Client: The target is the putative Se/S carrier protein-like domain-containing protein from Bacillota.

Target sequence: MEEYLITARSVTHAQRMAQALERRGLHTVVARAPMGLTGKGCGYVLRLRGREKAAAAWGLLREMGFSPAQVFQRWDDGYSEVEL

Starting minibinder sequence: NLNLSPEEKEAAWRLRGLAPAIEDAGMKPSEYVRHILAHDPDVGEKDRKMYQAVLALIEKIGADNQ

Predicted starting complex, target first:
């Protein structure tokens, strides 16, 4: 099952988004962004498994007024930005 | 698992999510949470209350000494 990373601008934003998703029944994990993911050196992500869950989370976050900037798909050898 | 109240379980959940950042910063958990409260521009009133609950939990479970 594919892993997806939704970026957050701060740990507080990541925590808010993760908590909001949890209340909607979507479990996610807050983690530091992998090295080099965004080119900015540091940041946070929400980790989700499976495209359907990631798409639901992305849509819900936007509907709730959060502004997640990017979503990435994890591959065996890296990450690529995707559209959900 | 530690007979935590619902509020303490929520604080535990949030503390667990900070663990990677705390490790990277090289700070004690309580120091990192206070740093967030002082410097993170995204902290709102509800976040402030939750971080205060996290600080209380850190003290209760002795997380700074782990």
């Amino acid at each position: 099952m594919e892993e997806y990373l939704i970026t957050a601008r701060s740990v507080t934003h990541a925590q808010r988004m993760a908590q909001a998703l949890e209340r909607r029944g979507l479990h996610t994990v807050v983690a530091r962004a992998p090295m080099g993911l965004t080119g900015k050196g540091c940041g946070y992500v929400l980790r989700l498994r499976g495209r359907e869950k990631a798409a639901a989370a992305w849509g819900l976050l936007r509907e709730m007024g959060f502004s997640p900037a990017q979503v990435f798909q994890r591959w065996d050898d890296g990450y690529s930005e995707v559209e959900l | 698992n530690l007979n935590l109240s619902p509020e303490e379980k929520e604080a535990a959940w949030r503390l667990r999510g900070l663990a990677p950042a705390i490790e990277d910063a090289g700070m004690k958990p309580s120091e990192y949470v206070r740093h967030i409260l002082a410097h993170d521009p995204d902290v709102g009133e509800k976040d402030r209350k939750m971080y205060q609950a996290v600080l209380a939990l850190i003290e209760k479970i002795g997380a700074d000494n782990q």

Consultant: All structures and binding changes here are computed predictions for each variant, not measurements.

Client: What does Asp40His do to the binder?

Consultant: It is predicted to be very harmful. Asp40, in a binder loop, hydrogen-bonds to target Thr12. With histidine, the binder cannot be placed reliably, so there are no new contacts to interpret. The ring may fit poorly where the small carboxylate sat.

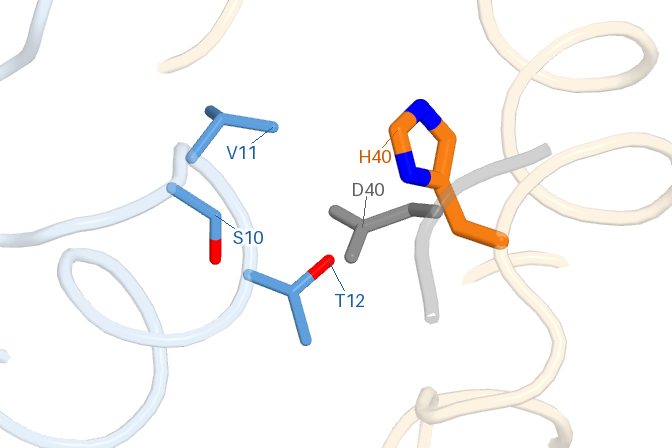
Asp40His is overlaid on the earlier pose, with the old side chain gray, the new one orange, and target Ser10, Val11 and Thr12 blue. Each close-up shows one of several predicted models, with close polar atoms joined by dashes; a bond that most other predictions lack is treated as absent in the text.

Client: And Asp40Ala?

Consultant: This mutant also comes out far behind in the prediction, again without a reliable placement. Alanine adds no bulk, but its side chain cannot hydrogen-bond to target Thr12. Both results suggest that aspartate's own polar interaction matters.

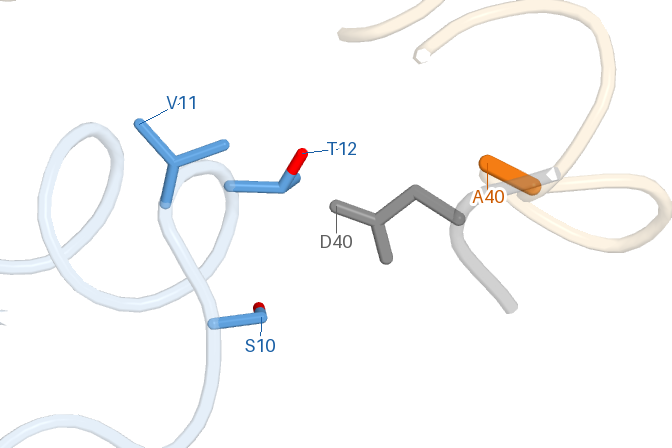
Asp40Ala is overlaid on the earlier pose beside target Ser10, Val11 and Thr12.

Client: What about Arg14Trp, in helix 1?

Consultant: Predicted binding is greatly improved, and this mutant becomes the incumbent, the design to beat. Arginine hydrogen-bonds to target Gln15 and Gln19 and rests against Gln15. Tryptophan gives up the side-chain bond to Gln15, keeps the backbone bond and the bond to Gln19, and lies against both glutamines. Its broad ring probably covers them better while still offering a donor. Binder Asp42 loses its hydrogen bond to target His13.

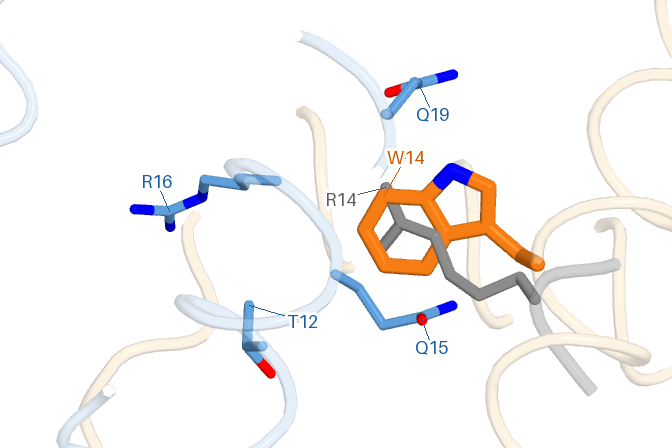
Arg14Trp is shown with target Thr12, Gln15, Arg16 and Gln19.

Client: How does Gly17Leu + Tyr32Ile fare?

Consultant: The calculation strongly disfavors it. In helix 1, Gly17 only grazes target Gln15 and Val30, whereas leucine presses against Gln15. In helix 2, Tyr32 hydrogen-bonds to target Tyr44, whereas isoleucine finds no lasting contact. Binder Tyr51 gains packing with target Thr12, to no net benefit. Crowding at 17 or losing the ring at 32 could be responsible.

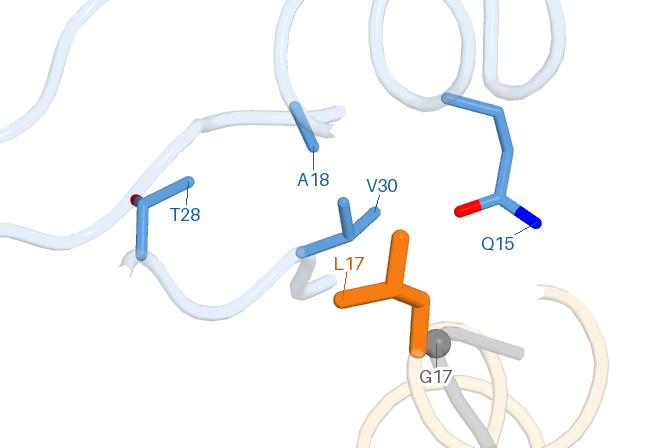
Gly17Leu is shown with target Gln15, Ala18, Thr28 and Val30.

Client: And Trp13Ile + Asp42Leu?

Consultant: Predicted binding is sharply reduced. Trp13 in helix 1 spans target Ala18, Gln19 and Glu22, while isoleucine reaches only Glu22. In the loop, Leu42 lies against target Arg9 and Ser10, losing aspartate's bond to Ser10 and contact with His13. Despite some new contacts elsewhere, binder Trp14 also loses its bond to target Gln19. The pair alone cannot show which edit costs more.

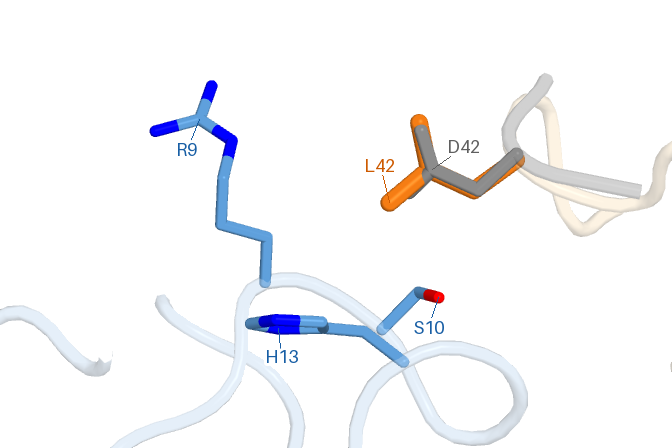
Asp42Leu is shown with target Arg9, Ser10 and His13.

Client: What does Asp42Ala do by itself?

Consultant: It is predicted to be harmless, and the incumbent stays. Alanine loses the hydrogen bond to target Ser10 but keeps the His13 contact and the backbone bond to Arg16. Binder Asp40 picks up a bond to Ser10, perhaps compensating. This tolerance casts suspicion on Trp13Ile in the previous mutant, though leucine need not behave like alanine.

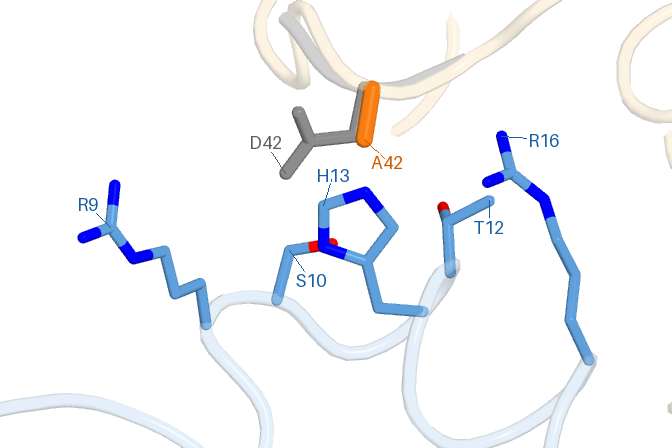
Asp42Ala is shown with target Arg9, Ser10, Thr12, His13 and Arg16.

Client: What about Pro20Asp, in helix 1?

Consultant: Predicted binding is essentially unchanged, so proline stays. Proline only brushes target Val30, and aspartate makes similarly faint contact with Val29 and Val30. The salt bridge from binder Asp24 to target Arg32 disappears at no evident cost.

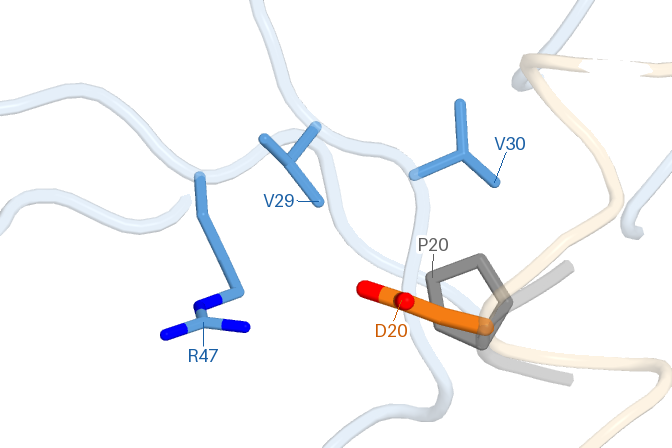
Pro20Asp is shown with target Val29, Val30 and Arg47.

Client: And Leu18Val, in the same helix?

Consultant: It comes out far behind in the prediction. Leucine sits against target Gln15, while the shorter, beta-branched valine meets Val30 instead. Binder Trp14 loses its backbone bond to Gln15 and its bonding and packing with target Gln19, suggesting that the helix sits differently.

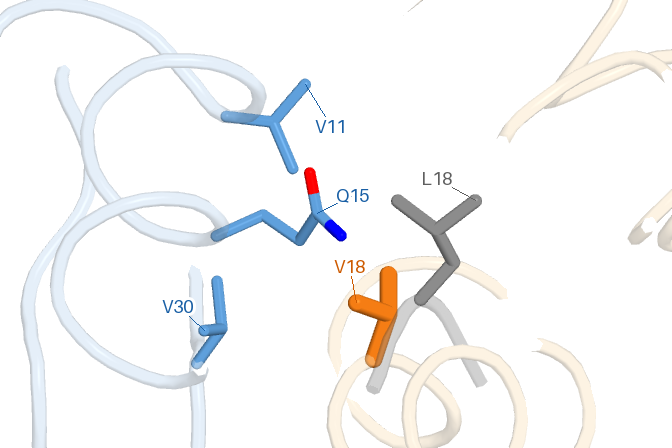
Leu18Val is shown with target Val11, Gln15 and Val30.

Client: How does Ala21Pro + Tyr32Phe compare?

Consultant: The calculation favors it, and both edits enter the incumbent. Ala21 in helix 1 scarcely reaches target Tyr44, whereas proline's ring nestles against Val30 and Tyr44. Phe32 lacks the hydroxyl that bonded to Tyr44 and now only skims it. Added nonpolar packing may outweigh that loss, but neither edit can be credited alone.

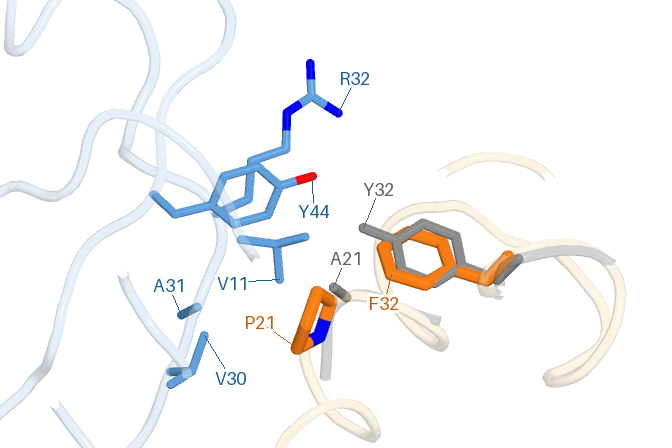
Ala21Pro + Tyr32Phe is shown with target Val11, Val30, Ala31, Arg32 and Tyr44.

Client: What about Tyr51Phe, in helix 3?

Consultant: That edit is predicted to be harmful. Tyrosine hydrogen-bonds to target Thr12, while phenylalanine can only lean against it. Binder Asp40 and Val43 gain contacts with Thr12, but these apparently do not replace the hydroxyl.

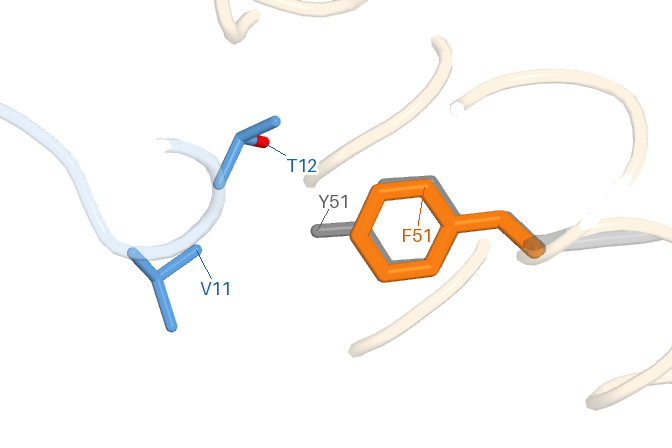
Tyr51Phe is shown with target Val11 and Thr12.

Client: And Leu18Gly?

Consultant: Predicted binding is greatly reduced. Leucine's contact with target Gln15 vanishes, and glycine makes no stable replacement. Binder Asp24 loses its salt bridge to target Arg32, though binder Asp40 gains a bond to target Thr12's backbone. Glycine probably leaves a gap and may loosen the helix.

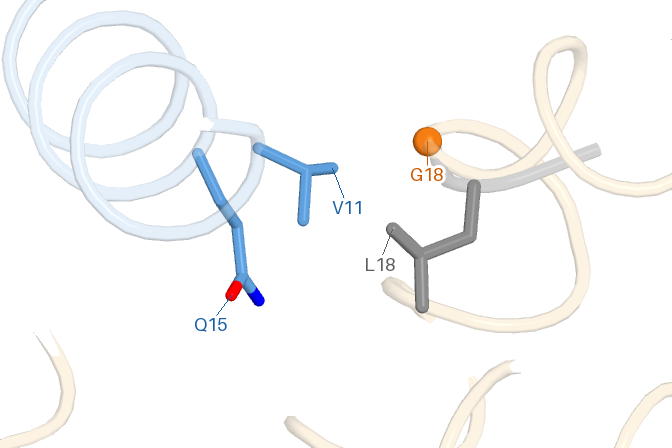
Leu18Gly is shown with target Val11 and Gln15.

Client: What happens with Leu18Lys + Asp42Lys?

Consultant: The pair is strongly disfavored by the calculation, which yields no trustworthy bound arrangement. In the incumbent, Leu18 touches target Gln15, and Asp42 forms a salt bridge with target Arg9. Lysine might bury a charge at 18 or repel Arg9 from 42, but these effects cannot be separated.

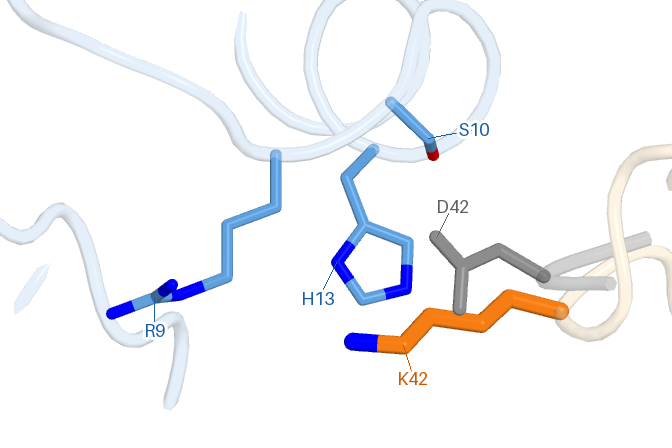
Asp42Lys is shown with target Arg9, Ser10 and His13.

Client: How about Asp24Tyr, in helix 1?

Consultant: It comes out about level in the prediction and is not kept. Aspartate both lies against target Arg32 and pairs with its charge, while tyrosine retains only the packing. The salt bridge seems replaceable, perhaps because aromatic rings also suit arginine's flat end.

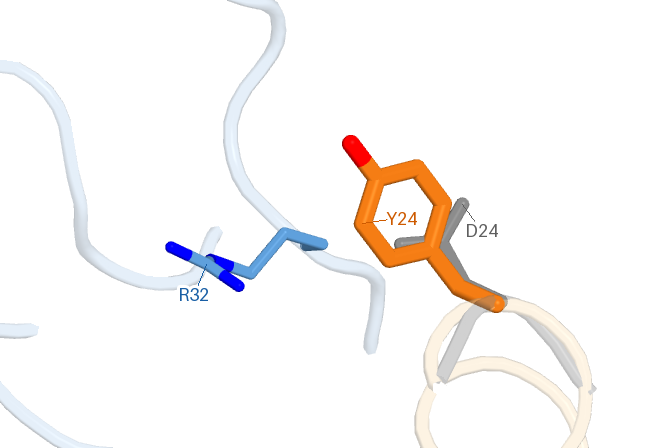
Asp24Tyr is shown with target Arg32.

Client: And Asp47Gln, in helix 3?

Consultant: Predicted binding is about the same, so the incumbent stands. Glutamine keeps the contact with target Thr12 and trades a salt bridge with Arg16 for packing against it. Binder Trp14 and Asp40 gain contacts while Asp42 loses some, so the changes may cancel.

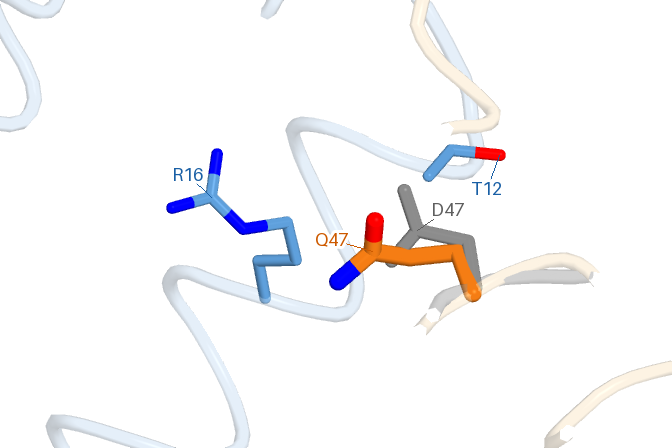
Asp47Gln is shown with target Thr12 and Arg16.

Client: What does Pro20Glu do?

Consultant: It is predicted to be helpful and joins the incumbent. Where proline hardly meets target Val29 and Val30, glutamate lies along Val29 and forms a salt bridge with target Arg47. Being one carbon longer probably gives it the reach that aspartate lacked. Binder Pro21 also gains contact with target Ala31, and binder Asp40 and Tyr51 with target Thr12, while binder Asp42 loses its packing with target His13.

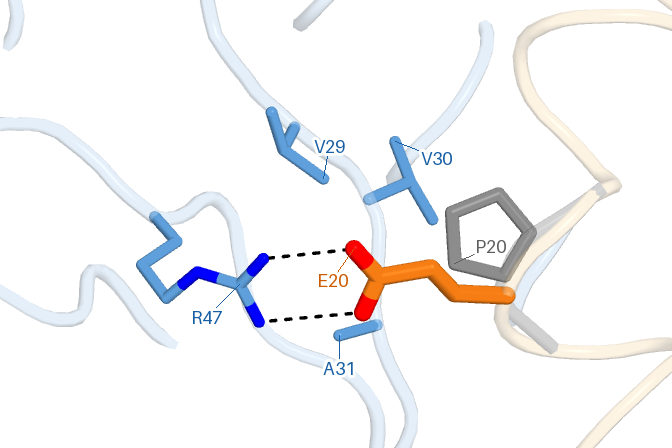
Pro20Glu is shown with target Val29, Val30, Ala31 and Arg47.

Client: And Asp42His?

Consultant: The calculation has no real preference, so aspartate stays. Histidine preserves the packing with target Arg9 and Ser10 and the backbone bond to Arg16, but drops the Arg9 salt bridge and Ser10 hydrogen bond. As with alanine, the carboxylate appears dispensable.

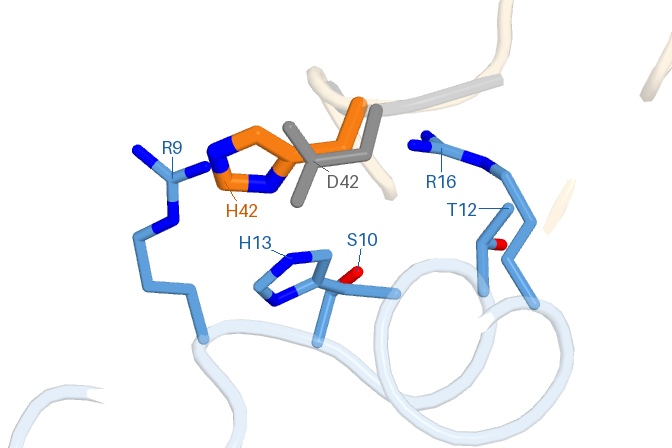
Asp42His is shown with target Arg9, Ser10, Thr12, His13 and Arg16.

Client: How does Leu18Met fare?

Consultant: It falls far behind in the prediction. Methionine contacts target Val11 and Val30 instead of Gln15. Binder Asp42 and Met50 gain contacts, but Trp14 loses its backbone bond to target Gln15 and its hold on Gln19, as it did with valine. Leucine's shape seems to matter beyond its hydrophobicity.

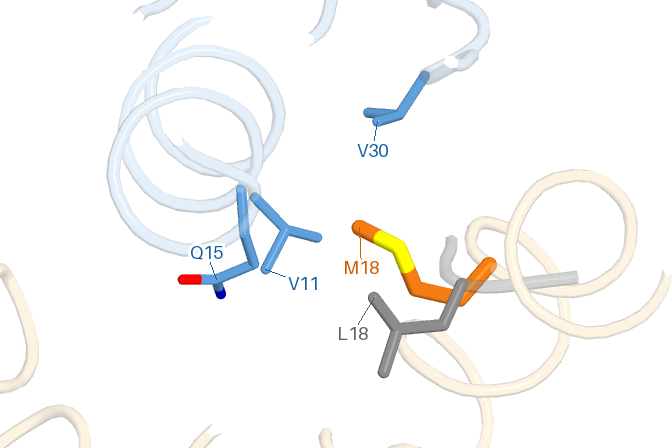
Leu18Met is shown with target Val11, Gln15 and Val30.

Client: What about Ile36Tyr, in helix 2?

Consultant: Predicted binding is reduced. Tyrosine keeps isoleucine's contact with target Val11 and adds a hydrogen bond to target Tyr44, so the contacts do not explain the decline.

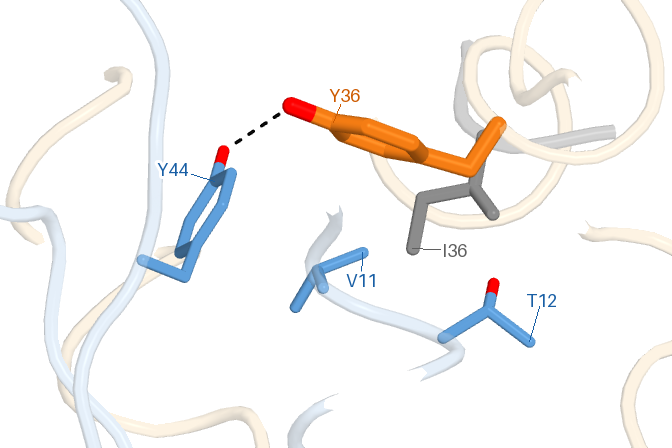
Ile36Tyr is shown with target Val11, Thr12 and Tyr44.

Client: Which design is best overall?

Consultant: The one carrying Arg14Trp + Pro20Glu + Ala21Pro + Tyr32Phe. It comes out far ahead of the start in the prediction, with a confidently modelled interface.

Final sequence: NLNLSPEEKEAAWWLRGLAEPIEDAGMKPSEFVRHILAHDPDVGEKDRKMYQAVLALIEKIGADNQ

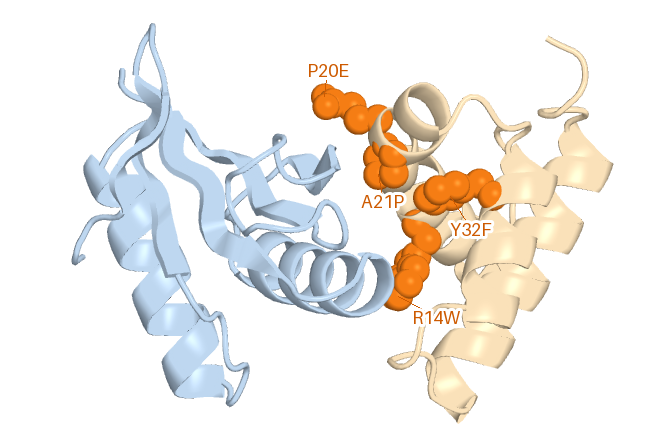
The whole final complex shows the target in pale blue and the binder in pale orange, with side chains that differ from the start as orange spheres.

Client: So what does this target want from a binder?

Consultant: Along the target's helix, the predictions favor tryptophan at binder position 14 over Gln15 and Gln19, leucine at 18 beside it, and possibly tryptophan at 13. Around target Thr12, they favor hydrogen bonds from binder Asp40 and Tyr51. On the target's strands, they favor binder Glu20, long enough to reach target Arg47, and binder Pro21 and Phe32 taken together near target Tyr44.

Binder positions 24, 42 and 47 can each give up their negative charge with little predicted change. The calculations argue against shrinking or reshaping Leu18, replacing Asp40, removing Tyr51's hydroxyl or enlarging Ile36 to tyrosine. Even a conservative edit or an added hydrogen bond can lower predicted binding.